# Side-chain swaps in a minibinder against a Nitrospina nucleotidyltransferase

Target, a nucleotidyltransferase from Nitrospina: MEELPPLNVLLTHLEWNLKRMAEMESQARTEYFRNAALQRYGFTFDSAVRCIRARARENHESCESPEECLRLANERGWLPQDADWSELLESYRKMKPDALAQHGDVIFDKLKEYHTVFATLYTRLAQQG

Starting binder: SKEAREMVEKDGLTEKILLDEIKYYKFQLSTTSSKYFKKQHRKRIKLLKEALKIARKVEKAQQ

Computed backbone of the complex, before any changes:
Amino acid sequence: MEELPPLNVLLTHLEWNLKRMAEMESQARTEYFRNAALQRYGFTFDSAVRCIRARARENHESCESPEECLRLANERGWLPQDADWSELLESYRKMKPDALAQHGDVIFDKLKEYHTVFATLYTRLAQQG
Amino acid sequence: SKEAREMVEKDGLTEKILLDEIKYYKFQLSTTSSKYFKKQHRKRIKLLKEALKIARKVEKAQQ
């Protein structure tokens, strides 16, 4: 079983990651900032999954994989009703140099939508706790 | 390095942006348990520090 910080600490981490991800919208559209935005999605995804895992453990449940955690979060109403959580996972799995060369622009164009999903997660987990 | 110079000259990273980036990657370094990502974050921080030196020199030359 992975040792996790308390959920309130993890939520602080998720909030900071969300803020840093959102700041990329106001940056120049250079190769550096495009790649930084994609990398920040990966960090935010990891942070979100840890929050889900920690809340599940508080509820005497568990999720091991990111897929299990996202599915659980959707079933528990922590994500927006129409969230495409499988797409979030597919995009996360493409955070490798080879896949980003092929898919990075499509993923970059969806980052605002992905941010909204994880921001909703943050709000709903923070309200319950 | 060429990449560090490009960050300043092509990508427009200012001293303020570079300091913020270094702070963020130090945060990521402190929160990951992955040996692979720790190594990548240390490399990124080193590169950003190189770019920071370049950005400071550019500002001084413009004074």

All structures and binding effects described here were computed, not measured.

## Candidate 1: D11N+K43A+L48F

D11N+K43A+L48F left predicted binding essentially unchanged. Binder N11, in helix 1, still lay against target Y32 but lacked the aspartate's hydrogen bond and packing with target T30. In binder helix 3, F48 leaned on Y32 more than leucine had, while position 43 stayed clear of the target. Binder M7 and E21 stopped packing on Y32, so gains and losses may have cancelled.

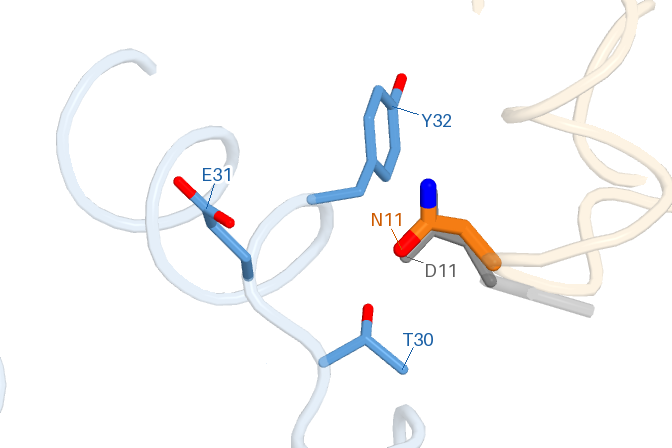
D11N near target T30, E31 and Y32, with the old side chain gray, the new one orange and target residues blue. Dashes in these pictures mark polar contacts in a single prediction; only those that persist from model to model count as bonds in the text.

## Candidate 2: K10R+L48I

The calculation disfavored K10R+L48I. Binder K10 had only grazed target T30, whereas R10 formed a salt bridge with target E31. Binder I48 lost leucine's faint contact with target Y32. These contacts did not readily explain the decline.

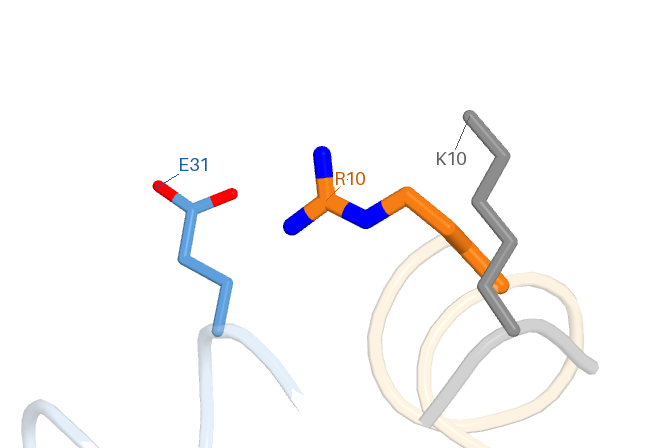
K10R beside target E31.

## Candidate 3: L13V+E21Q+R44L

L13V+E21Q+R44L was predicted to bind much worse, with no reliable placement on the target. Binder L13, in a loop, had rested on target Y32 and F33, and R44 had brushed Y32. Binder E21, in helix 2, had hydrogen-bonded to Y32 and formed salt bridges with target R20 and R40. Neutral glutamine cannot form salt bridges and valine has less reach than leucine, so either could have contributed.

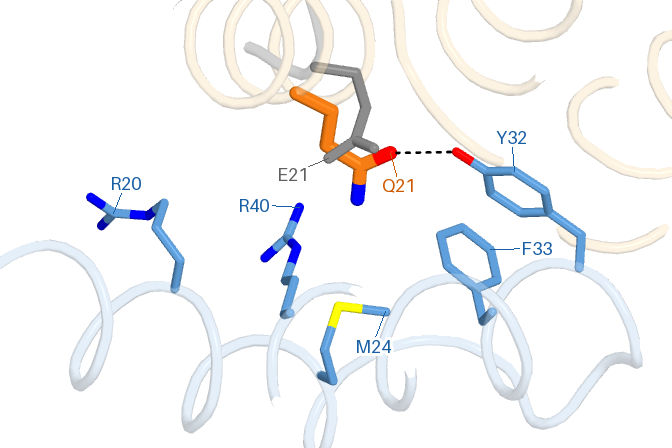
E21Q among target R20, M24, Y32, F33 and R40.

## Candidate 4: Y24Q+F27W+Q28V

Predicted binding fell sharply with Y24Q+F27W+Q28V, and the complex became uncertain. In binder helix 2, Y24 had covered target R20, R40 and F43, F27 had met target H13 and W16, and Q28 had touched F43. Both Y24 and Q28 had hydrogen-bonded to target N17. Lost nonpolar surface at 24, extra bulk at 27 and the missing amide at 28 were all plausible causes.

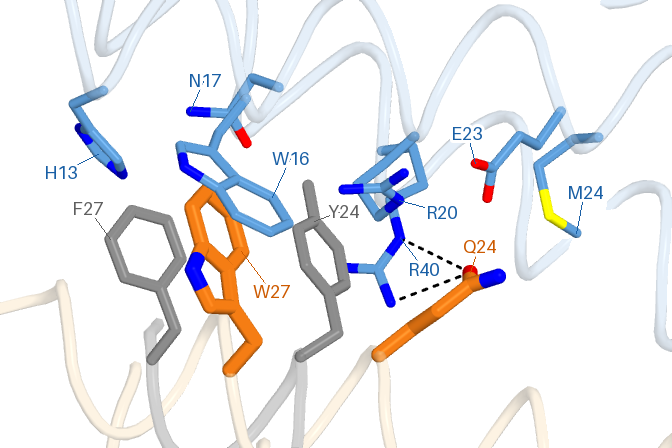
Y24Q and F27W with target H13, W16, N17, R20, E23, M24 and R40.

## Candidate 5: L13Y+E21D+Q28D

L13Y+E21D+Q28D was strongly disfavored by the calculation and gave no dependable model of the complex. The aspartates shortened binder side chains that had reached target R20, R40 and Y32 (from 21) and N17 and F43 (from 28). Tyrosine may also have crowded the binder loop against target Y32 and F33.

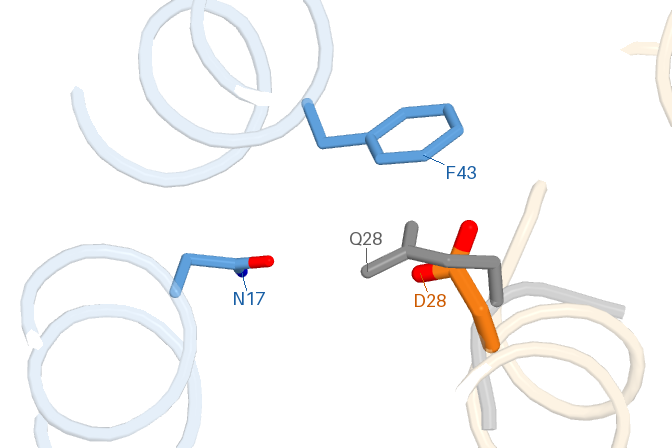
Q28D laid onto the earlier design's pose, near target N17 and F43.

## Candidate 6: L48F+V58L

With L48F+V58L, predicted binding stayed about level. Binder F48 only skimmed target Y32, as leucine had, and position 58 remained off the interface. Binder M7 and E21 no longer packed against Y32, nor D11 against target T30, at little apparent cost.

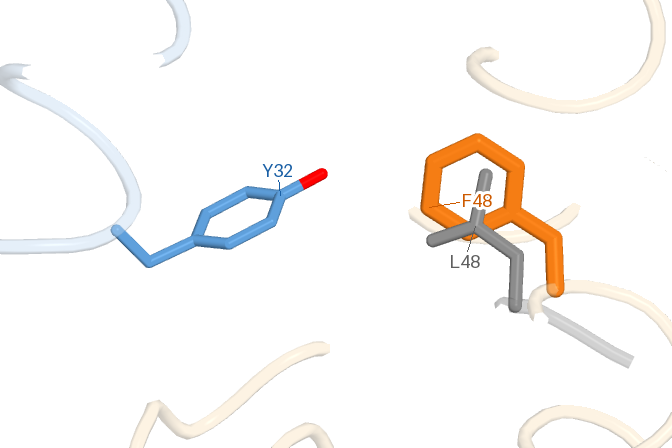
L48F next to target Y32.

## Candidate 7: L13R+K23R

Predicted binding was greatly reduced by L13R+K23R, and no trustworthy pose emerged. Arginine put a charge where binder L13 had met the rings of target Y32 and F33, probably a poor match. Binder K23 had lain along target W16, and that swap kept the charge but enlarged the tip.

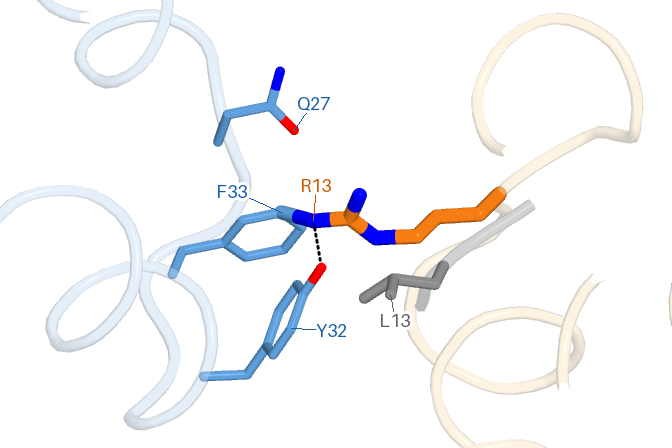
L13R with target Q27, Y32 and F33.

## Candidate 8: D11I+D20Y+Q28V

D11I+D20Y+Q28V was predicted to bind far worse, and its position on the target was unresolved. Isoleucine and valine could not supply the side-chain hydrogen bonds of binder D11 to target T30 and binder Q28 to target N17. Binder D20, which had a backbone hydrogen bond with target R20, became much bulkier. No single cause could be separated out.

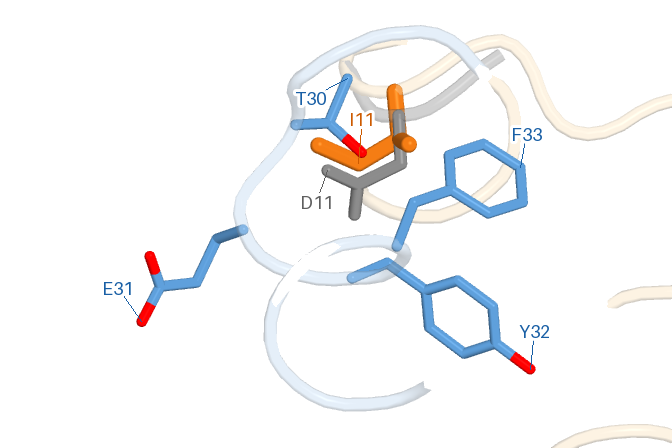
D11I laid onto the earlier design's pose, near target T30, E31, Y32 and F33.

## Candidate 9: D11N+D20K+R44Q

The calculation favored D11N+D20K+R44Q, which became the running best. Binder N11 kept the aspartate's contacts with target T30 and Y32 and added a hydrogen bond to the Y32 backbone, as an amide can both donate and accept. Binder K20 formed a salt bridge with target E23, despite sitting near the positive target R20. Binder Q44, like the arginine, hardly met Y32. The new polar contacts may have helped, though D11N had brought no gain in candidate 1.

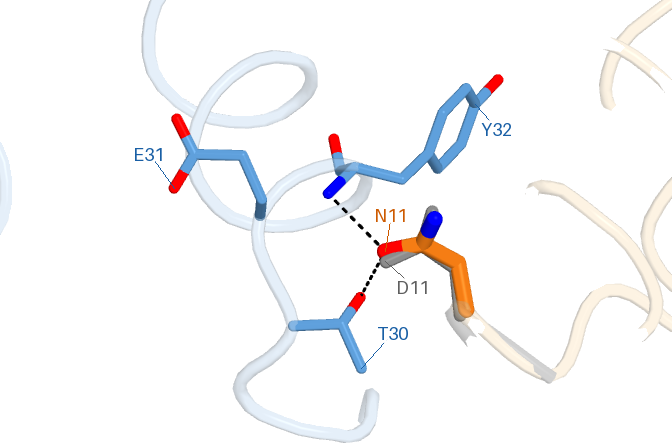
D11N beside target T30, E31 and Y32.

## Candidate 10: L13I+I17N

L13I+I17N reduced predicted binding substantially. Binder I13 still touched target Y32 and F33, but asparagine at binder position 17, in helix 2, gave up isoleucine's contact with F33. Binder N11 and E21 also lost their hydrogen bonds to Y32. Removing nonpolar cover from F33 may have loosened the whole patch.

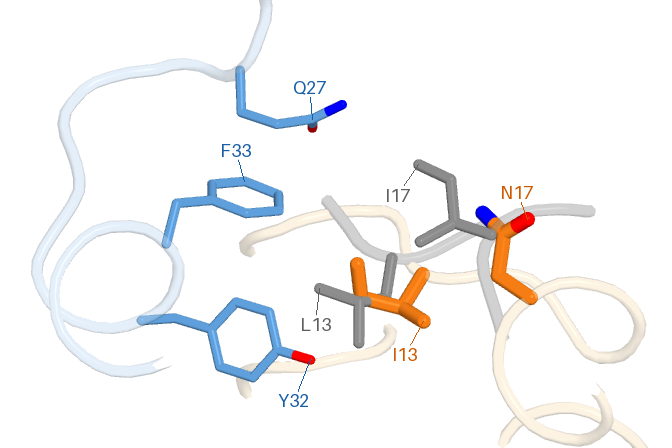
L13I and I17N near target Q27, Y32 and F33.

## Candidate 11: E21L+K23Q+Q44L

E21L+K23Q+Q44L fared much worse in the calculation, which could not settle on a binding mode. Leucine could replace neither binder E21's salt bridge with target R40 nor its hydrogen bond to target Y32, a likely penalty. Binder K23's contact with target W16 was also at stake, while Q44 had been marginal.

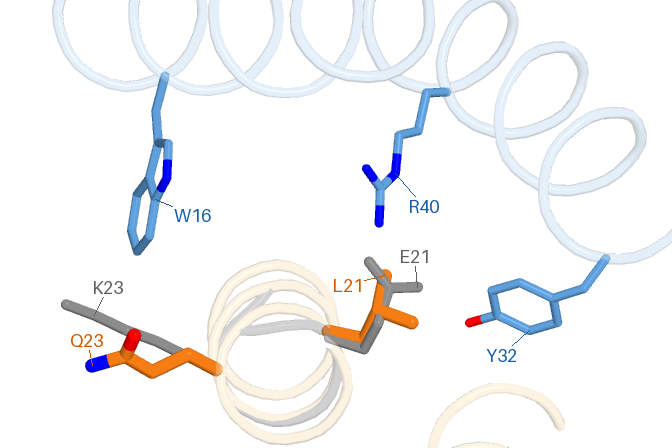
E21L and K23Q laid onto the earlier design's pose, with target W16, Y32 and R40.

## Candidate 12: K20F+F27L+Q28E

Predicted binding dropped steeply for K20F+F27L+Q28E, leaving the pose in doubt. The swaps removed the binder charge paired with target E23 and the ring facing target H13 and W16. Binder E28 kept glutamine's length but could not donate a hydrogen bond to target N17, which may have mattered.

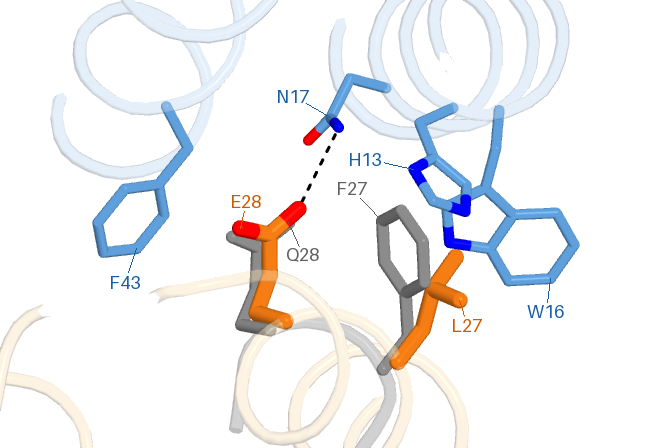
Q28E and F27L with target H13, W16, N17 and F43.

## Candidate 13: N11E+E21Y+T31S

N11E+E21Y+T31S was heavily disfavored, with no credible docked structure. Binder N11 had hydrogen-bonded to target T30 and the Y32 backbone, and glutamate might have been repelled by nearby target E31. Tyrosine removed the binder acid facing target R40. Binder T31, in helix 2, had touched target H13 and made a backbone hydrogen bond with target R50, and serine lacked its methyl group.

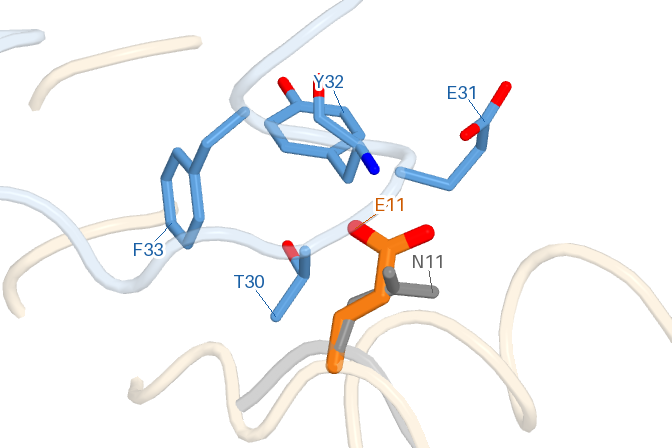
N11E laid onto the earlier design's pose, near target T30, E31, Y32 and F33.

## Candidate 14: L13F+Q28E

L13F+Q28E was predicted to bind far worse and could not be placed with confidence. Phenylalanine kept binder position 13 nonpolar but may have been too large beside target Y32 and F33. Glutamate at binder position 28 again replaced a neutral amide with a charge beside target N17 and F43.

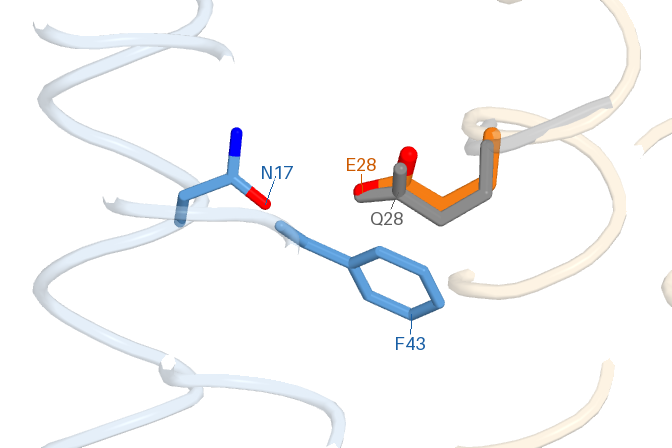
Q28E laid onto the earlier design's pose, beside target N17 and F43.

## Candidate 15: M7D+E21D+T31E

M7D+E21D+T31E lowered predicted binding by a wide margin. Binder D21 kept the hydrogen bond to target Y32 and the salt bridge with target R40, and binder E31 traded threonine's contacts for a salt bridge with target R50. However, binder positions 7, 11 and 21 ceased packing on Y32, N11 lost its bond to that residue's backbone, and K23 left target W16. Fresh contacts from binder Y24 to target N17 and binder L48 to Y32 apparently did not compensate.

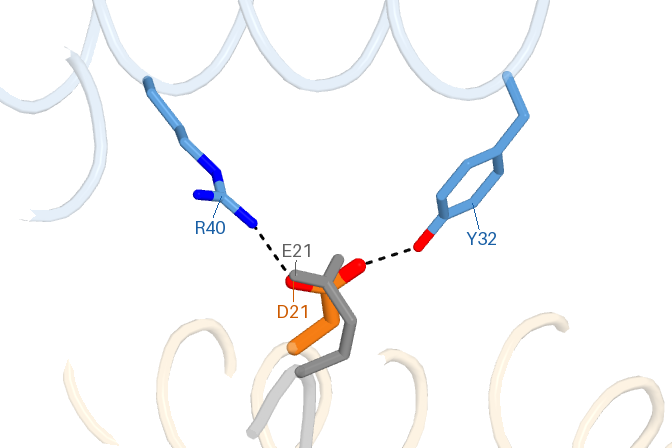
E21D with target Y32 and R40.

## Candidate 16: M7L+F37A

Predicted binding improved with M7L+F37A, making it the running best. Binder L7, in helix 1, sat against target Y32 as methionine had, and position 37, in helix 3, had no lasting target contact before or after. Leucine's lower flexibility might have helped, but the contacts left the gain unexplained.

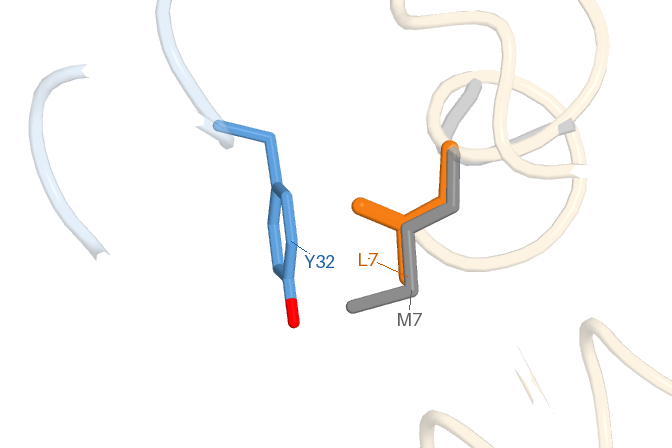
M7L against target Y32.

## Candidate 17: K20S+Y24I+L48F

K20S+Y24I+L48F was predicted to bind better and was kept. Binder I24 lost tyrosine's hydrogen bond to target N17 but still packed against target R20, R40 and F43, and now reached W16 too. Binder T31 regained contact with target H13. Binder S20 gave up lysine's bonds to target E23 and R20, N11 lost its hydrogen bonds and its contact with target T30, and F48 only brushed target Y32. Better nonpolar fit at 24 may have outweighed these losses, although that swap was never tested alone.

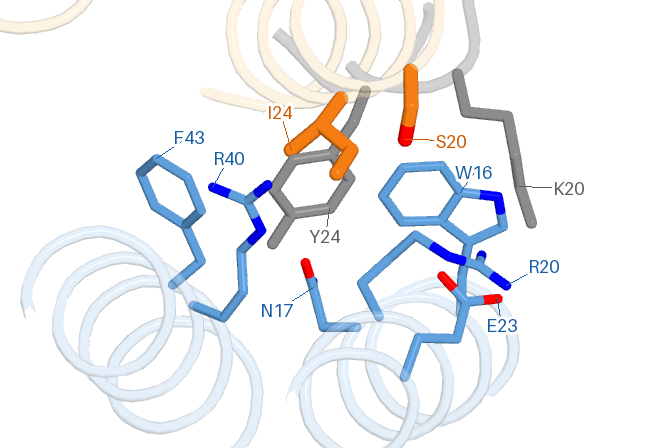
Y24I and K20S with target W16, N17, R20, E23, R40 and F43.

## The final design

Candidate 17 was the overall best, carrying M7L+D11N+D20S+Y24I+F37A+R44Q+L48F relative to the start. It was predicted to bind far better than the starting binder, with a confidently modelled interface.

Final binder: SKEARELVEKNGLTEKILLSEIKIYKFQLSTTSSKYAKKQHRKQIKLFKEALKIARKVEKAQQ

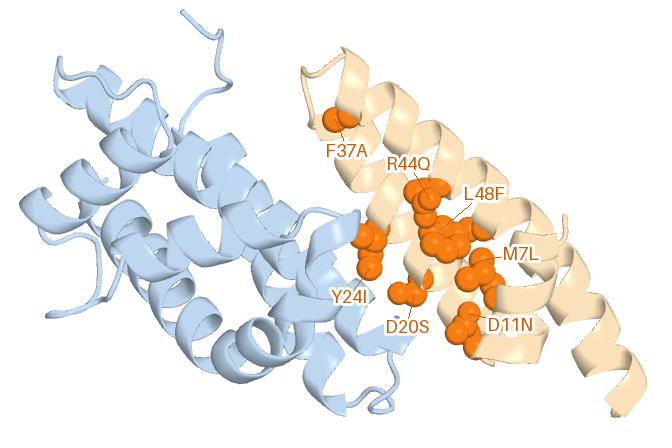
The final complex, with the target pale blue, the binder pale orange and side chains that differ from the start as orange spheres.

## What this target wants from a binder

The predictions favored nonpolar cover for the target's aromatic residues. Binder L7 and L13, joined by N11, met target Y32, and binder I17 met F33. Binder I24 spanned target W16, R20, R40 and F43, with binder F27 on H13 and W16, T31 on H13, and Y25 and H41 on F43.

The favored polar anchors were binder E21, an acid reaching target R40 and Y32, and binder Q28, a neutral amide between target N17 and F43. Binder T31 added a backbone hydrogen bond with target R50. Binder positions 20, 37, 43, 44, 48 and 58 tolerated at least some change.

Every candidate that replaced binder L13, E21, F27 or Q28 was strongly disfavored, as were those with a polar residue at 17 or an acid at 7. Swaps always came in groups, so these warnings were inferences. Added salt bridges did not ensure better predicted binding, and the calculation argued against trading the packing around target Y32, F33 and W16 for them.